# Nanobody variants against Sphingomonas L-rhamnose mutarotase

A loop leucine, offering both a nonpolar side chain and a backbone available for hydrogen bonding, marks the site studied here on L-rhamnose mutarotase from Sphingomonas. All structures and effects come from comparing computer predictions, and none is measured.

Target sequence: MTRALFALDLDNDPELIAAYEARHAPGSVWPEIVHDIRQRGYREMEIWRVANRLVMLAEIVPEGLTPSAPELQPIIDQWESEMDAYQRPIASGSPKWLPMTRIFALDEQPAA

Starting nanobody: EVQLVESGGGLVQAGGSLRLSCVASGIDINEFSQAWYRQPPGNERDWVATIFGDKPYSADSVKGRFTVSRDNAKNTLYLQMNSLEPEDTATYYCWDAFPNIWGQGTLVTVSS

Initially, binder Ser33, Trp95 and Ala97 meet this leucine, target Leu65, while binder Phe52 and Tyr57 touch the preceding stretch of loop. Binder Phe32 and Phe98 lie against target Phe6 and Pro99.

## 1. p.Tyr57Thr

Predicted affinity after p.Tyr57Thr stands above that of the starting design. In CDR2, Tyr57 hydrogen-bonds to the backbone of target Pro62 and rests on Glu63, whereas threonine makes no lasting contact. Binder Phe52 now reaches Glu63, so the smaller residue may let its neighbor settle against the loop. The mutation is carried forward.

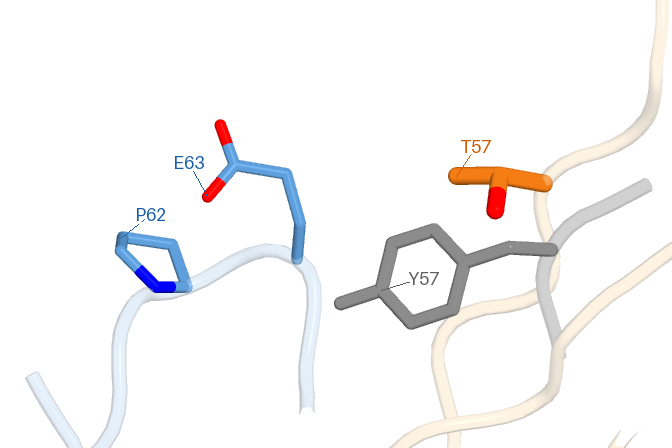
p.Tyr57Thr beside target Pro62 and Glu63, with the old side chain gray, the new one orange and target residues blue. Only one of the repeated predictions is pictured each time, with dashes for its possible hydrogen bonds; only those that persist from model to model count as bonds in the text.

## 2. p.Phe52Leu

Relative to the running best, p.Phe52Leu is predicted to be strongly detrimental to binding. The CDR2 ring covers target Thr2, Ile60 and Pro62 through Gly64, a surface leucine only grazes. Binder Ser33 also loses its hydrogen bond to target Leu65, suggesting that here the ring supports neighboring contacts.

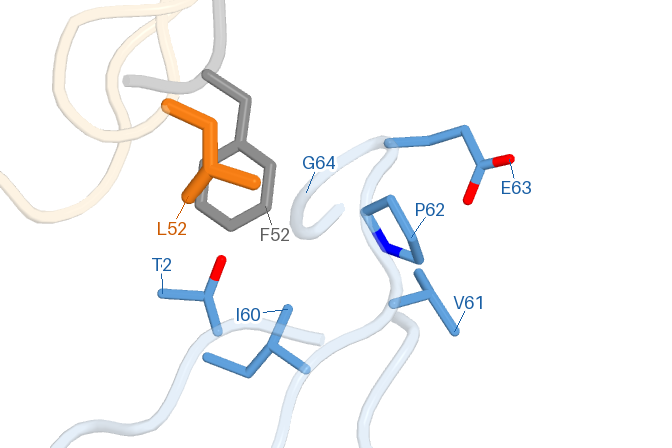
p.Phe52Leu with target Thr2 and Ile60 through Gly64.

## 3. p.Phe32Tyr/p.Ser33His/p.Trp95Leu

Computed binding strength for p.Phe32Tyr/p.Ser33His/p.Trp95Leu seems far lower than for the running best. Beforehand, Phe32 touches a nonpolar target patch (Ala4, Phe6, Ile60, Pro99), Ser33 bonds to the target Leu65 backbone, and Trp95 spans target Leu65 through Pro67. The variant cannot be placed reliably, so no individual mutation can be blamed.

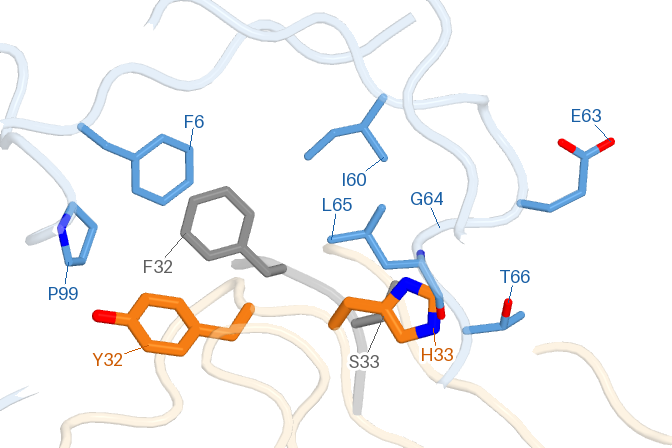
p.Phe32Tyr/p.Ser33His laid onto the earlier pose, near target Phe6, Ile60 and Leu65.

## 4. p.Phe32Leu/p.Ser33Gln/p.Pro99Tyr

Modeling suggests that, upon p.Phe32Leu/p.Ser33Gln/p.Pro99Tyr, the binder gains affinity. In CDR1, Leu32 gives up the nonpolar patch, while Gln33 preserves the bond to the target Leu65 backbone. In CDR3, Tyr99 keeps proline's contact with target Pro95 and adds target Pro99. Binder Val2 and Phe98 also reach target Ser94 and Ile60, respectively. Aromatic rings stack well on prolines, which may contribute, although no mutation is isolated. All three are kept.

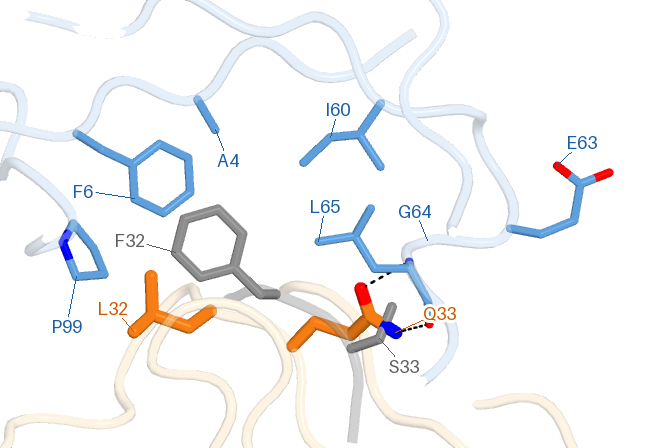
p.Phe32Leu/p.Ser33Gln with target Phe6, Ile60, Gly64 and Leu65.

## 5. p.Trp95Tyr/p.Ala97Val/p.Phe98Trp

In predicted binding, the p.Trp95Tyr/p.Ala97Val/p.Phe98Trp variant is severely impaired. The original CDR3 residues cover target Leu65 through Pro67 and the nonpolar patch. Their replacements remain aromatic or nonpolar, so shape may matter, but no dependable arrangement emerges to explain the loss.

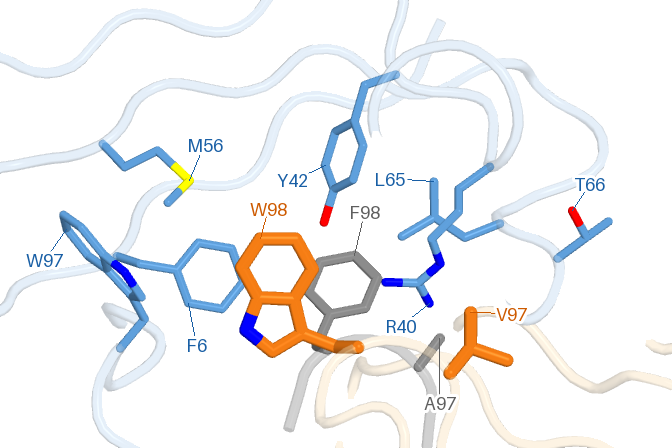
p.Ala97Val/p.Phe98Trp with target Phe6, Arg40, Tyr42 and Leu65.

## 6. p.Ala97Trp/p.Phe98Val/p.Ile101Leu

Expected affinity after p.Ala97Trp/p.Phe98Val/p.Ile101Leu stands far below that of the running best. Binder Trp97 extends from target Leu65 to Phe6 and Ile60, but Val98 loses target Ala4 and Ile60, and Leu101 drops a faint contact with target Pro95. Bulk at position 97 may be a poor substitute for reach at 98.

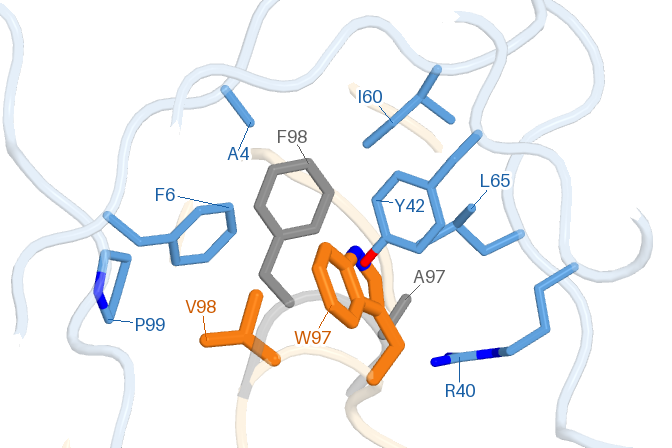
p.Ala97Trp/p.Phe98Val with target Ala4, Phe6, Ile60 and Leu65.

## 7. p.Phe98Met

The p.Phe98Met mutation is predicted to be about neutral for binding. Methionine keeps target Phe6, Ile60 and Pro99 and loses only Ala4, suggesting that a flexible nonpolar chain can stand in for the ring. The running best retains Phe98.

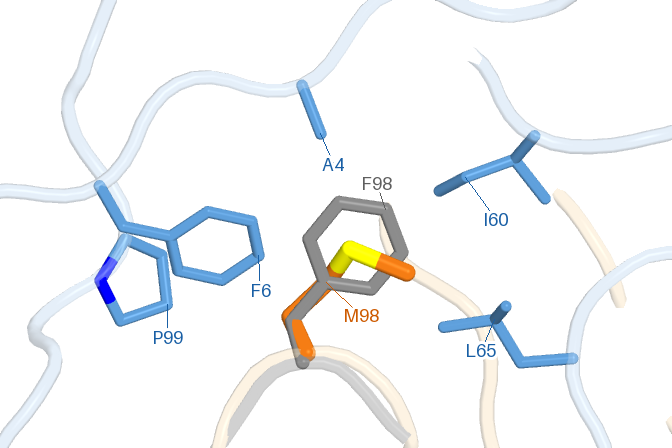
p.Phe98Met with target Ala4, Phe6, Ile60 and Pro99.

## 8. p.Leu32Phe/p.Phe98Met

Modeled binding strength for p.Leu32Phe/p.Phe98Met seems lower than for the running best. Phe32 gains target Ile60, while Met98 holds only target Phe6 and Pro99. Since methionine alone is neutral, Phe32 appears unfavorable in this setting, perhaps by competing for Ile60.

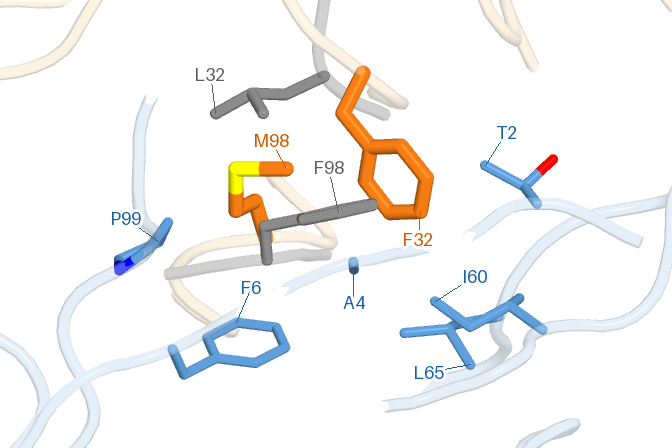
p.Leu32Phe/p.Phe98Met with target Phe6, Ile60 and Pro99.

## 9. p.Trp95Met/p.Phe98Tyr

Modeling suggests that, upon p.Trp95Met/p.Phe98Tyr, the binder loses much of its affinity. Met95 keeps target Pro67 but not Leu65 or Thr66. Tyr98 trades target Ala4 and Pro99 for Leu65, and binder Tyr99 also leaves target Pro99. Losing the broad indole, bringing a hydroxyl to a nonpolar patch, or both could be responsible.

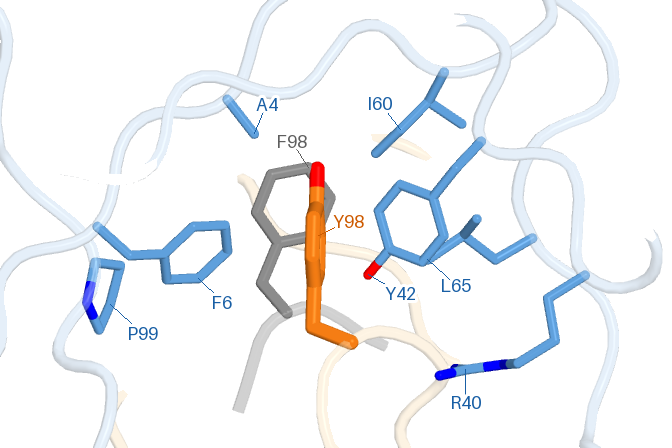
p.Phe98Tyr with target Phe6, Ile60, Leu65 and Pro99.

## 10. p.Phe52Asp/p.Ala97Phe/p.Phe98Tyr

In computed binding, the p.Phe52Asp/p.Ala97Phe/p.Phe98Tyr variant is greatly impaired. A charge replaces the ring against target Thr2, Glu63 and Gly64, a large ring replaces the methyl against target Leu65, and position 98 gains a hydroxyl. Any could disturb packing, but the binder's placement is too uncertain to tell.

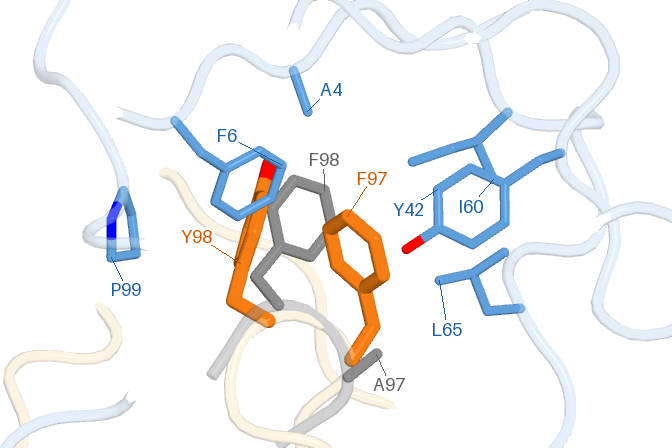
p.Ala97Phe/p.Phe98Tyr with target Phe6, Tyr42, Ile60 and Leu65.

## 11. p.Phe52Met/p.Phe98Leu

Predicted affinity after p.Phe52Met/p.Phe98Leu stands roughly level with that of the running best. Met52 retains only target Glu63, and Leu98 only target Phe6 and Pro99. The thinner contacts do not explain this tolerance, though both residues remain sizable and nonpolar. Neither mutation is kept.

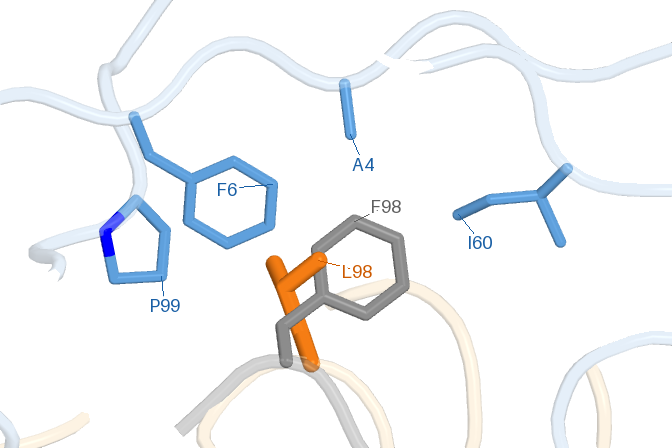
p.Phe98Leu with target Ala4, Phe6, Ile60 and Pro99.

## 12. p.Leu32Phe/p.Phe52Leu

Relative to the running best, p.Leu32Phe/p.Phe52Leu is predicted to benefit binding. Where Leu32 has no stable contact, Phe32 lies against target Thr2, Ile60 and Leu65. Leu52 keeps only target Gly64, and binder Phe98 releases Ile60. The smaller residue at 52 may leave room for the ring at 32, unlike in variant 8.

The same pair fares poorly in variant 2, which differs only in having binder Ser33 and Pro99, so its value apparently depends on Gln33, Tyr99 or both. This variant becomes the running best.

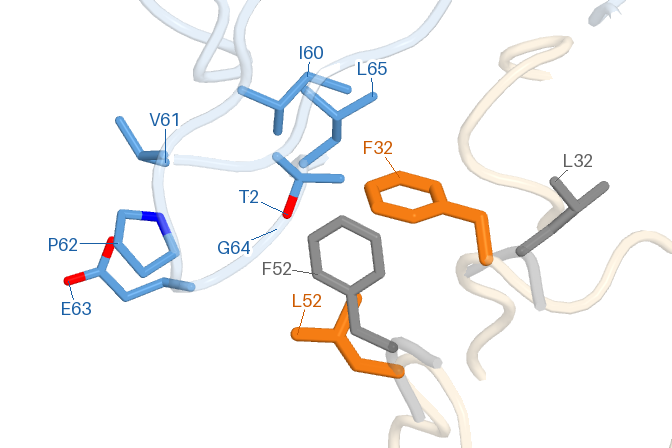
p.Leu32Phe/p.Phe52Leu with target Thr2, Ile60, Gly64 and Leu65.

## 13. p.Tyr99Ile

Expected binding strength for p.Tyr99Ile seems level with the running best. Isoleucine stays against target Pro95 but loses target Pro99, so neither that contact nor an aromatic ring appears essential here. Tyr99 remains in the design.

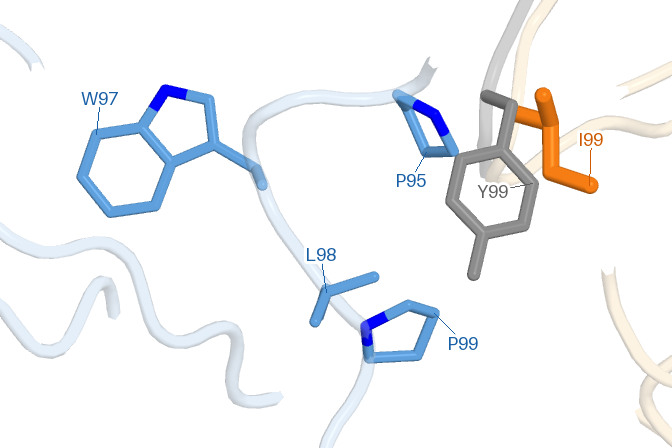
p.Tyr99Ile with target Pro95, Trp97, Leu98 and Pro99.

## 14. p.Gln33Arg/p.Ala97Tyr/p.Tyr99Phe

Modeling suggests that, upon p.Gln33Arg/p.Ala97Tyr/p.Tyr99Phe, the binder loses affinity sharply. Arg33 forfeits the hydrogen bond to the target Leu65 backbone. Tyr97 bonds there instead, but lacks alanine's backbone bond to target Arg40. The binder shifts, with Phe99 lying along target Gly93 through Pro95 and Phe32 leaving target Ile60 and Leu65. The larger residues at 33 and 97 may crowd the loop.

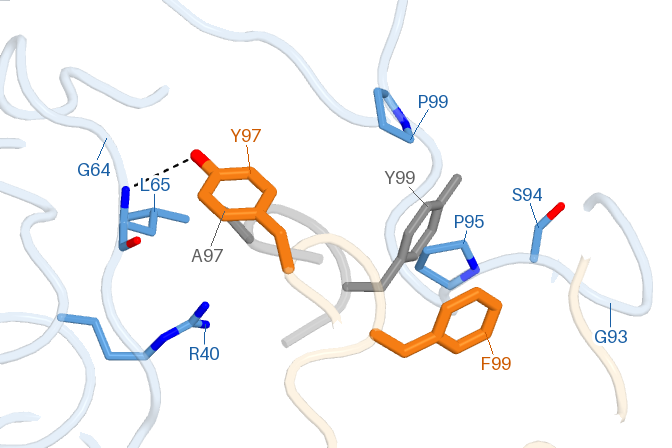
p.Ala97Tyr/p.Tyr99Phe with target Arg40, Leu65 and Gly93 through Pro95.

## 15. p.Phe32Lys/p.Trp95Glu/p.Asn100Arg

In modeled binding, the p.Phe32Lys/p.Trp95Glu/p.Asn100Arg variant is impaired. Lys32 exchanges target Thr2, Ile60 and Leu65 for Pro99, and Glu95 leaves the loop. Whereas Asn100 touches target Arg40 and hydrogen-bonds to Ser68, Arg100 puts a like charge near Arg40. The binder moves, and its Glu31 forms a salt bridge with target Arg102, apparently too little to offset lost packing and repulsion.

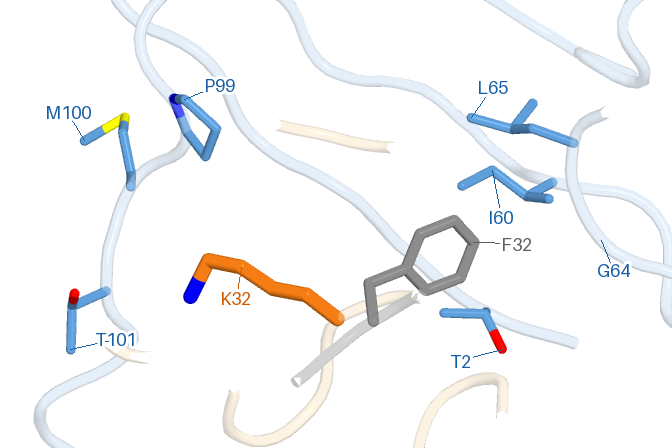
p.Phe32Lys with target Thr2, Ile60, Leu65 and Pro99.

## 16. p.Trp95Gln/p.Tyr99Leu/p.Asn100Pro

Computed affinity after p.Trp95Gln/p.Tyr99Leu/p.Asn100Pro stands far below that of the running best. Gln95 merely brushes target Pro67, and Pro100 loses the bond to target Ser68 and scarcely reaches Arg40. Binder Phe32 also leaves target Ile60 and Leu65. Leu99 preserves tyrosine's proline contacts, making the other mutations the likelier causes.

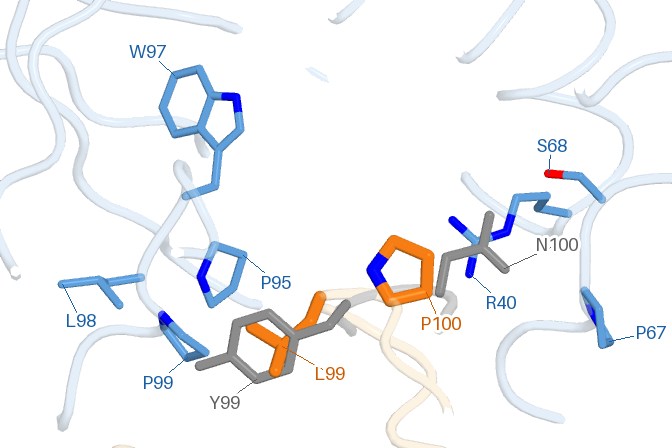
p.Tyr99Leu/p.Asn100Pro with target Arg40, Ser68, Pro95 and Pro99.

## Final design and target preferences

The best design overall is variant 12, predicted to bind far better than the start. It carries p.Ser33Gln/p.Phe52Leu/p.Tyr57Thr/p.Pro99Tyr, with position 32 restored to phenylalanine.

Final sequence: EVQLVESGGGLVQAGGSLRLSCVASGIDINEFQQAWYRQPPGNERDWVATILGDKPTSADSVKGRFTVSRDNAKNTLYLQMNSLEPEDTATYYCWDAFYNIWGQGTLVTVSS

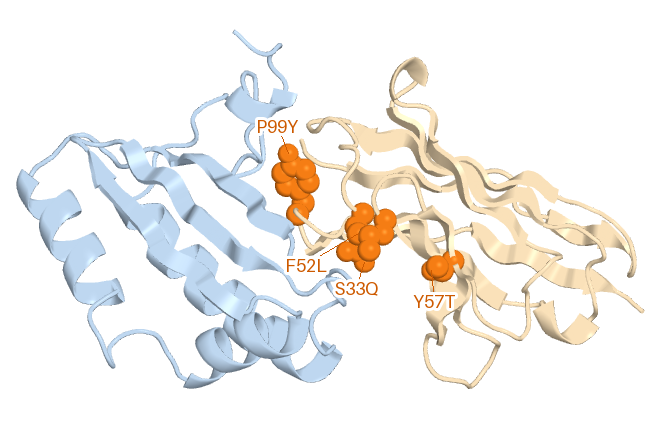
The final complex, with the target pale blue, the binder pale orange and side chains differing from the start as orange spheres.

The predictions favor nonpolar coverage of the target's Leu65 loop and Phe6 patch. Binder Trp95 spans the loop, with framework Tyr37 and Trp102 joining it at target Pro67. Every variant replacing Trp95 or enlarging Ala97 fares worse, although always alongside other mutations. The patch suits a sizable nonpolar residue at binder position 98, such as phenylalanine or methionine, while tyrosine or isoleucine at 99 covers target Pro95.

Binder positions 32 and 52 are best chosen together: phenylalanine and leucine, respectively, are favored when Gln33 and Tyr99 are present. Threonine is preferred to tyrosine at 57. The favored design also hydrogen-bonds from Gln33 to the target Leu65 backbone, from the Ala97 backbone to target Arg40, and from Asn100 to target Ser68. The predictions disfavor combinations that add bulk at 97, put a hydroxyl at 98, replace packing residues with charges, or bring a positive charge beside target Arg40.